User: The target is the Tat (twin-arginine translocation) pathway signal sequence protein from Verrucomicrobiota.

Target: MHDPDDFIPDALEETPEASTVKNLNRRDWLKMSSLGALAAAGGGAGMYYYSQMPLLNFDGRYARATNYHPPVIHSLVMIANQIVDKPYKWGGGHQQLFDNGFDCSGSISHILYRTGLLTRPLNSKGFATYGMPGAGRYVSIFVKPGSHVFMSVCGLRFDTSGTQTGEGPRWRSTARSSAGFTNRHPNGL

Starting binder: MSEKMKTFLDRTFIMIQGLKTSDNEDDKADLKEIEKAYEKAAKSGSSKDFLAFLAAVYKAGERPEQ

Backbone model:
């Protein structure tokens, strides 16, 4: 009967979801984002608003979830960190879950499978019908069937495509154009 | 622009980009303007374009709910 995320068992005393940040509407998100970005100008108020955003910590190579993220995001990030040094490999991650290289959909399949959000590897066409349509709260998968797939996780891009061909899966703190992509997300994320 | 400003520009936009599922036409137009301002700021690296990006984001956040 139930949406599993709607009935996650309990009073959320220890989870970040009890904070005001969890239920910000889209307008509030946009305002918080602009105010948080002013933290670069050194304002104390900007740092406060920035800390209310559910962004991953990022050191330039590895990401880390915070107390504002549910346990499944902690797992996803830890697993993704294990493959950020792997090279690009056409077909990588499809026949072998633990591969020495990954392509775009294989890297995302690896992470989602090990996190418990996917039951078999998918190619980019398969991701076009994965999960729920649209962007997720924590995870959004950007799909261009037959061409490319990448994902956004709490303000970081996980993508095999960077500034040069063949880079392989990496956390990336720069955006890319989403033109021509559609969105999917894991149920409840 | 400073390294901190560039970091916030990029991280903020990635976050906003993942929220673009609204069917509301004003929201789609706002996000398109934000994307345009982001691309300009990212390319130029200027503080002027960074502030224009923030203004676009803030303006979209001020739009009344339907």
């Amino acid at each position: 009967m139930h949406d599993p995320d709607d009935f996650i068992p309990d009073a959320l005393e220890e989870t970040p979801e009890a904070s005001t940040v969890k239920n910000l509407n889209r307008r509030d998100w946009l305002k918080m984002s602009s105010l948080g970005a002013l933290a670069a100008a050194g304002g104390g108020a900007g740092m406060y608003y920035y800390s209310q955003m559910p962004l991953l910590n990022f050191d330039g190579r590895y990401a880390r979830a915070t107390n504002y993220h549910p346990p499944v995001i902690h797992s996803l990030v830890m697993i993704a960190n294990q493959i950020v040094d792997k090279p690009y490999k056409w077909g990588g991650g499809h026949q072998q879950l633990f591969d020495n290289g990954f392509d775009c959909s294989g890297s995302i399949s690896h992470i989602l499978y090990r996190t418990g959000l996917l039951t078999r590897p998918l190619n980019s066409k398969g991701f076009a019908t994965y999960g729920m349509p649209g962007a997720g709260r924590y995870v959004s998968i950007f799909v261009k069937p037959g061409s490319h797939v990448f994902m956004s996780v709490c303000g970081l891009r996980f993508d095999t495509s960077g500034t040069q061909t063949g880079e392989g899966p990496r956390w990336r703190s720069t955006a890319r154009s989403s033109a021509g992509f559609t969105n999917r997300h894991p149920n409840g994320l | 622009m400073s390294e901190k400003m560039k970091t916030f520009l990029d991280r903020t936009f990635i976050m906003i980009q993942g929220l673009k599922t609204s069917d509301n036409e004003d929201d789609k137009a706002d996000l398109k303007e934000i994307e345009k301002a982001y691309e300009k700021a990212a390319k130029s690296g200027s503080s002027k374009d960074f502030l224009a990006f923030l203004a676009a984001v803030y303006k979209a956040g001020e739009r009344p709910e339907q």

Expert: All structures and binding effects here are computed estimates, untested by experiment.

User: What does Asp27Trp do in the binder's second helix?

Expert: It is predicted to be harmless but no help, so the start remains the incumbent. Aspartate forms salt bridges with target Arg26 and Arg27, whereas tryptophan lies against both and Leu30. The added packing may offset the lost charge pairing.

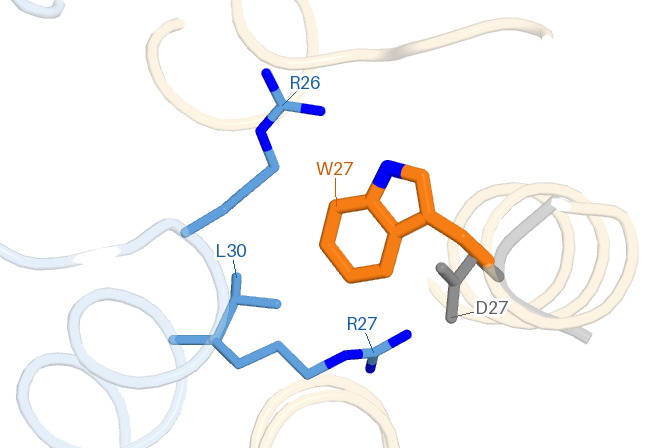
Binder Asp27Trp, with the old side chain gray, the new one orange, and target Arg26, Arg27 and Leu30 blue. Throughout, dashed lines are the polar contacts of just the one model drawn; the description keeps to bonds found in a majority of the models.

User: And Gly18Tyr, in the first helix?

Expert: This substitution is expected to hurt. The glycine backbone hydrogen-bonds to target Ser140, while the tyrosine variant cannot be placed reliably. A large ring probably does not fit where the helix approaches so closely.

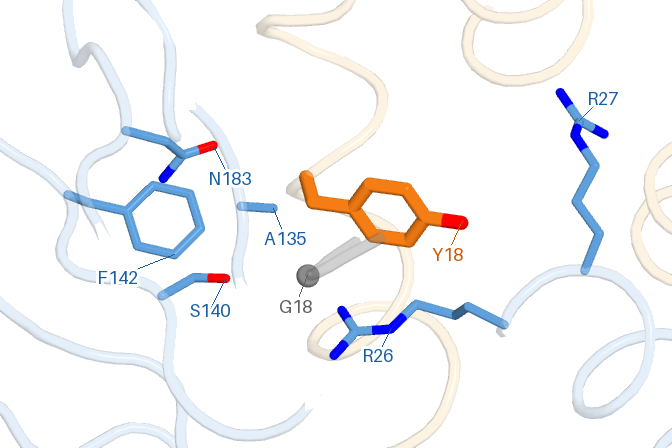
Binder Gly18Tyr near target Ala135, Ser140, Phe142 and Asn183.

User: What about Ile14Ala, a turn earlier?

Expert: It is predicted to destabilize the complex greatly. Isoleucine nestles against target Gly155, Leu156, Ser173, Thr174 and Ala175. With alanine the binding arrangement is uncertain, plausibly because a methyl group cannot fill that space.

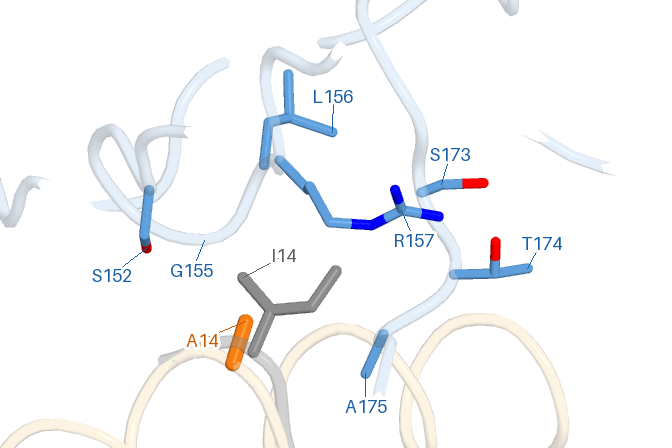
Binder Ile14Ala, laid onto the earlier pose, beside target Gly155, Leu156 and Ser173 to Ala175.

User: How does Arg11Lys fare on the same helix?

Expert: It underperforms badly in silico. Arginine hydrogen-bonds to the backbone of target Leu56 and Gly155 and rests against Gly155, Leu156 and Ser173. Lysine keeps the charge yet yields no dependable pose, suggesting that arginine's reach and multiple hydrogen-bond donors matter.

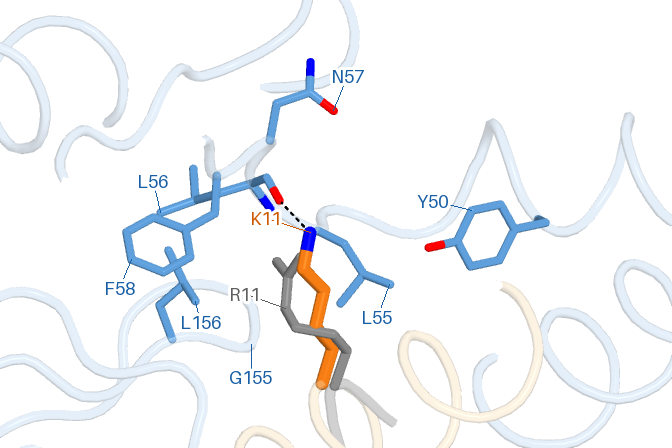
Binder Arg11Lys among target Leu55, Leu56, Gly155 and Leu156.

User: What happens with Ala60Val in the third helix?

Expert: Predicted stability is essentially unchanged. Alanine only grazes target Arg27 and Leu30, while valine's backbone hydrogen-bonds to Arg27. Changes elsewhere may cancel out: binder Met15 gains a backbone hydrogen bond to target Arg26, for example, but binder Asp27 loses its salt bridge to that residue.

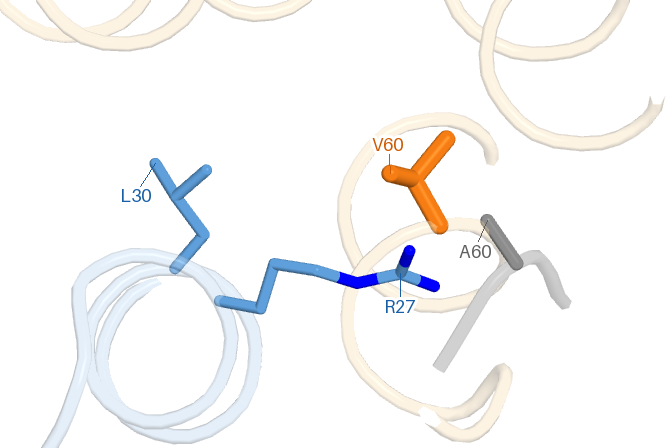
Binder Ala60Val beside target Arg27 and Leu30.

User: And Asp27Asn?

Expert: It is expected neither to help nor to hurt. Asparagine still touches target Arg26 but gives up both salt bridges. Together with the tryptophan trial, this suggests that the negative charge here is dispensable.

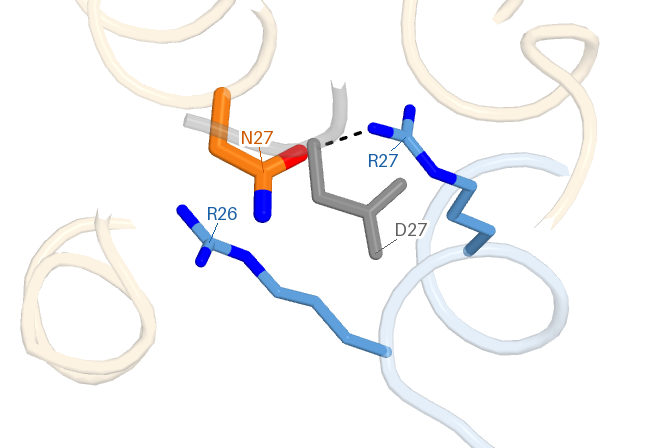
Binder Asp27Asn with target Arg26 and Arg27.

User: What does Ser2Ile do in the N-terminal loop?

Expert: It is predicted to be harmless, without benefit. Neither residue holds a lasting contact with the target, which may explain the tolerance. Other contacts change a little, including a new salt bridge between binder Asp30 and target Arg27.

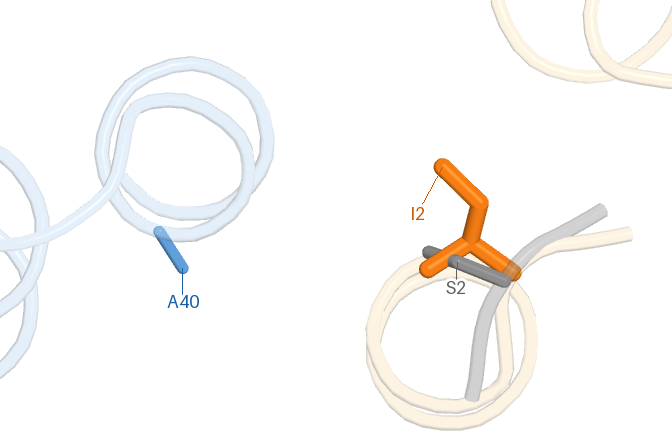
Binder Ser2Ile with target Ala40.

User: How about Phe8Glu in the first helix?

Expert: It performs about like the incumbent in silico. Phenylalanine lies against target Ala37, Ala40 and Tyr50. Glutamate keeps the Ala40 contact and hydrogen-bonds to target Gln52, so polar interactions may compensate for the missing ring.

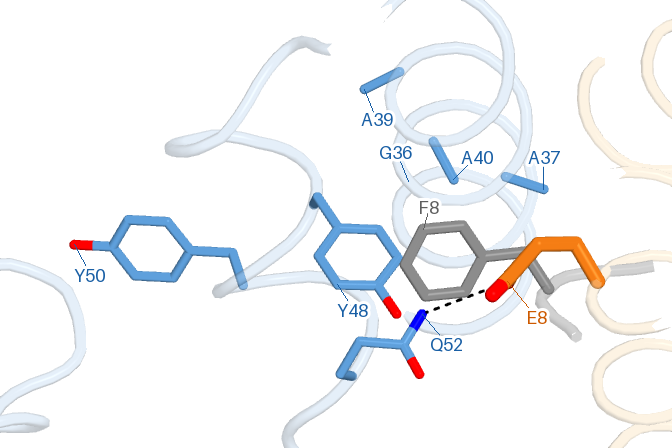
Binder Phe8Glu near target Ala37, Ala40, Tyr50 and Gln52.

User: And Phe50Tyr in the binder's third helix?

Expert: The predicted effect is neutral, and the start is still the incumbent. Phenylalanine touches target Ala37, whereas tyrosine finds no consistent partner. That contact appears to contribute little.

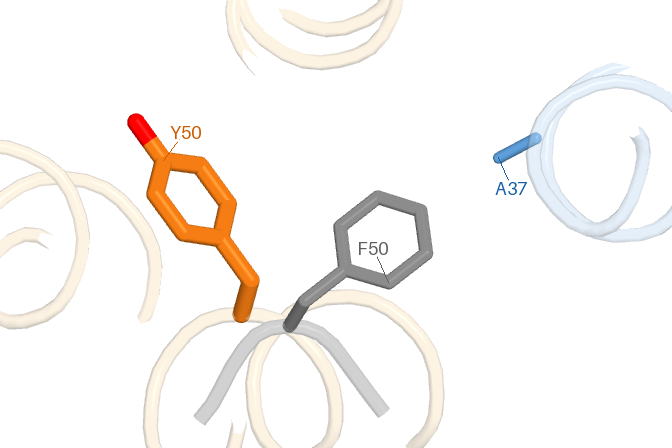
Binder Phe50Tyr beside target Ala37.

User: What does Ile16Val do in the first helix?

Expert: It is predicted to stabilize the complex and is carried forward in the new incumbent. Both side chains touch target Leu30, though valine is one carbon smaller. Elsewhere, binder Leu19 gains contact with target Arg137, while binder Lys20 loses its hydrogen bond to target Ser178. These contacts do not clearly explain the gain.

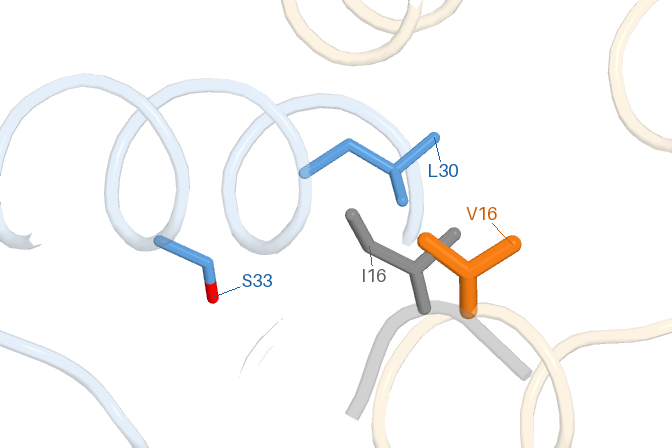
Binder Ile16Val with target Leu30 and Ser33.

User: On that background, what about Phe50Trp?

Expert: This is predicted to be harmful. Phenylalanine now only brushes target Ala37 and Ala41, and tryptophan makes no persistent target contact. Since tyrosine is tolerated in the earlier trial, the larger double ring may disturb the binder's own packing, though the contacts leave the cause open.

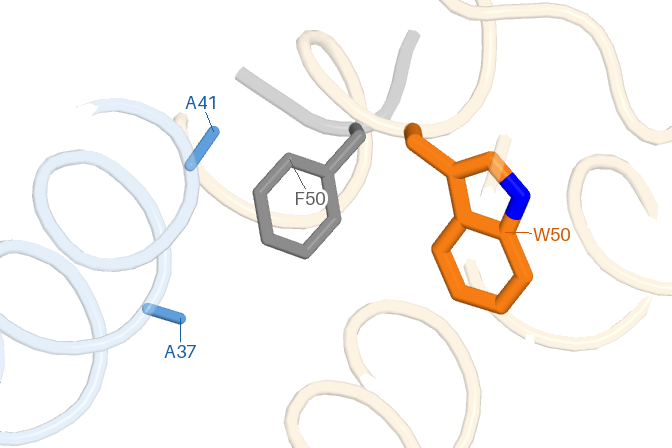
Binder Phe50Trp near target Ala37 and Ala41.

User: How does Phe13Asp fare in the first helix?

Expert: It is expected to hurt severely. Phenylalanine rests on target Ala175, and the aspartate variant has no trustworthy placement. A short, charged side chain probably sacrifices nonpolar packing and may also weaken the helix.

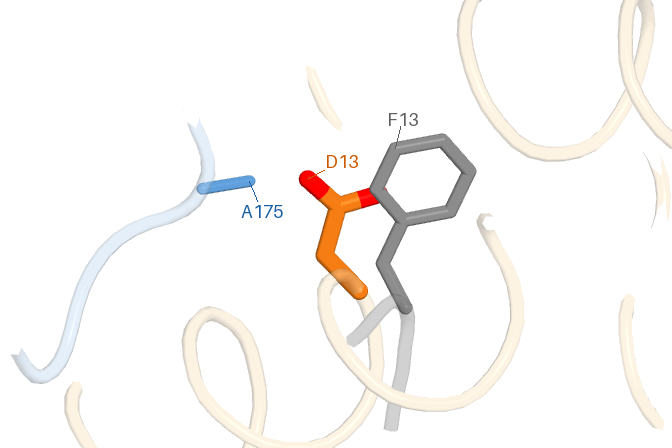
Binder Phe13Asp beside target Ala175.

User: And Arg11Ile?

Expert: It is predicted to destabilize the complex sharply. The incumbent's arginine touches target Leu55, Gly155, Leu156 and Ser173 and bonds to the backbone of Leu56 and Gly155. Isoleucine's side chain cannot donate hydrogen bonds, which may be why no convincing pose emerges.

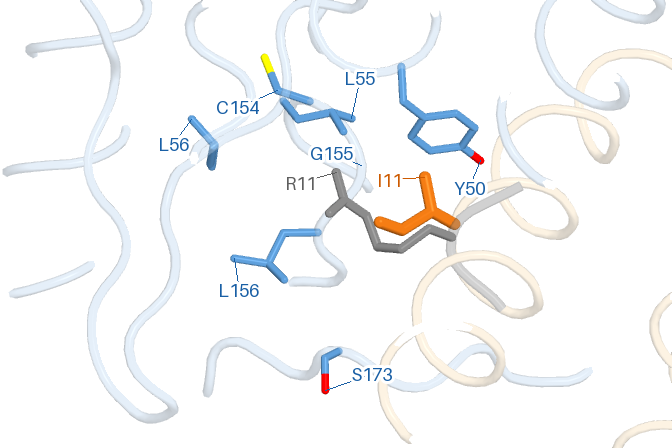
Binder Arg11Ile among target Leu55, Leu56, Gly155, Leu156 and Ser173.

User: What about Arg11Leu?

Expert: It underperforms the incumbent in silico. The binder shifts, leaving leucine against target Gln52 without arginine's hydrogen bonds, and binder Ile14 loses touch with target Gly155 and Leu156. The penalty is smaller than with lysine or isoleucine, but all three suggest that arginine anchors this helix.

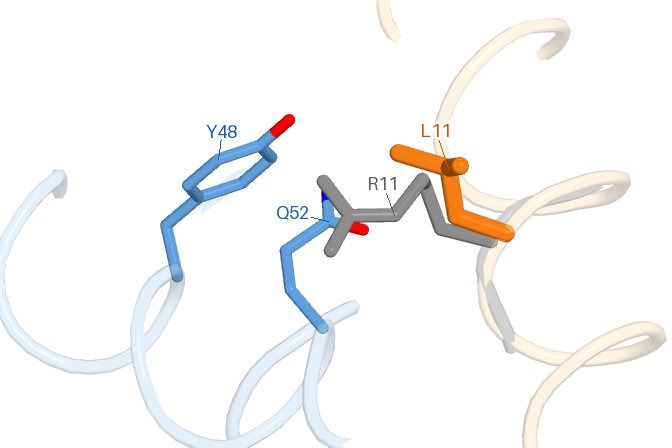
Binder Arg11Leu, with the old binder laid onto the new pose, near target Tyr48 and Gln52.

User: What happens with Leu19Glu, late in the first helix?

Expert: It is predicted to be helpful and joins Ile16Val in the incumbent. Leucine contacts target Arg26 and Arg137, while glutamate, in a shifted pose, lies against Arg26, Arg27 and Leu30. An acid plausibly suits these basic neighbors, although no salt bridge appears. Binder Arg11 also gains a hydrogen bond to the backbone of target Cys154, and binder Phe8 leaves target Ala37 and Ala40, so the benefit may not be purely local.

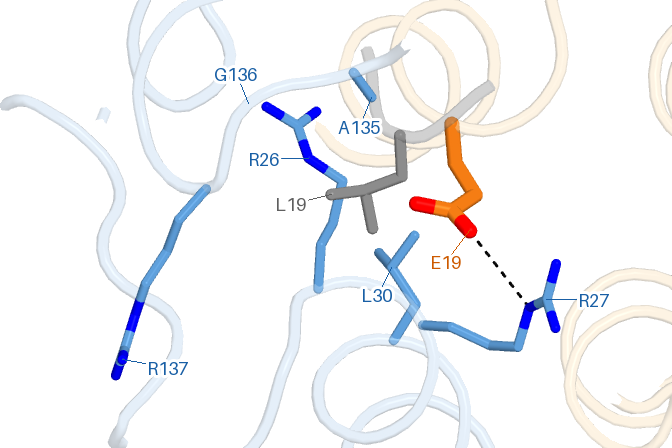
Binder Leu19Glu with target Arg26, Arg27, Leu30 and Arg137.

User: And Ser22Thr, in the loop after that helix?

Expert: It outperforms the incumbent in silico and is kept. Neither residue steadily contacts the target, and binder Ser2 and Met5 lose their contacts with target Asp5 and Pro4, respectively. Threonine's branching might favor a useful loop shape, but the contacts do not account for the result.

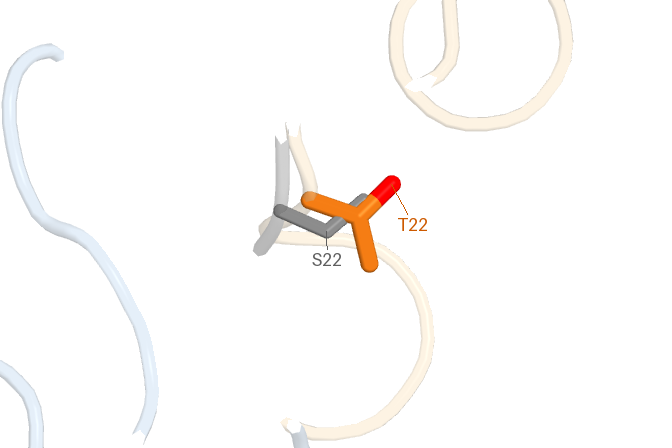
Binder Ser22Thr, with no target residue close enough to be drawn.

User: Which design ranks highest overall?

Expert: The one combining Ile16Val, Leu19Glu and Ser22Thr. It far outperforms the start in silico, and its interface is modeled with confidence.

Final binder: MSEKMKTFLDRTFIMVQGEKTTDNEDDKADLKEIEKAYEKAAKSGSSKDFLAFLAAVYKAGERPEQ

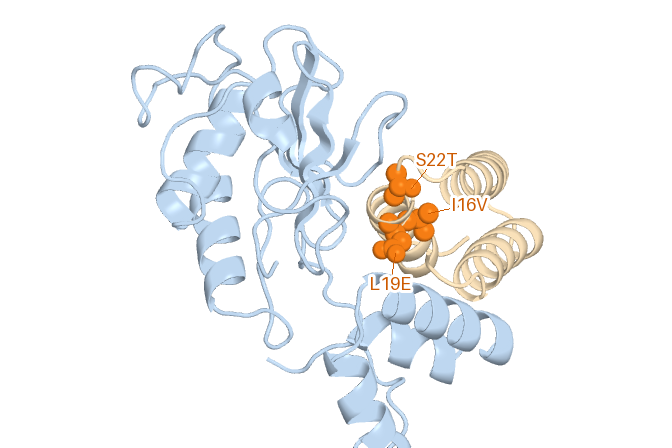
The whole final complex, with the target pale blue, the binder pale orange, and binder Val16, Glu19 and Thr22 as orange spheres.

User: What does this target want from a binder?

Expert: The predictions favor an interface carried by the binder's first helix. They call for arginine at position 11 to hydrogen-bond with the target backbone at Leu56, Cys154 and Gly155. They also favor substantial nonpolar side chains nearby, with binder Ile14 against target Gly155, Leu156 and Ser173 to Ala175, and binder Phe13 on Ala175.

Farther along the binder, they prefer valine at 16 against target Leu30, glycine at 18 where the backbone now bonds to target Asn183, glutamate at 19 beside target Arg26 and Arg27, and threonine at 22. Binder Leu51, Leu54, Val57 and Tyr58 add packing along the target helix from Leu30 to Leu38, though no trial tests them.

Binder positions 2, 8, 27 and 60 tolerate the substitutions tried on the starting design. The predictions argue against replacing Arg11, even with lysine, trimming Ile14 to alanine, putting aspartate at 13, or adding the bulk of tyrosine at 18 or tryptophan at 50.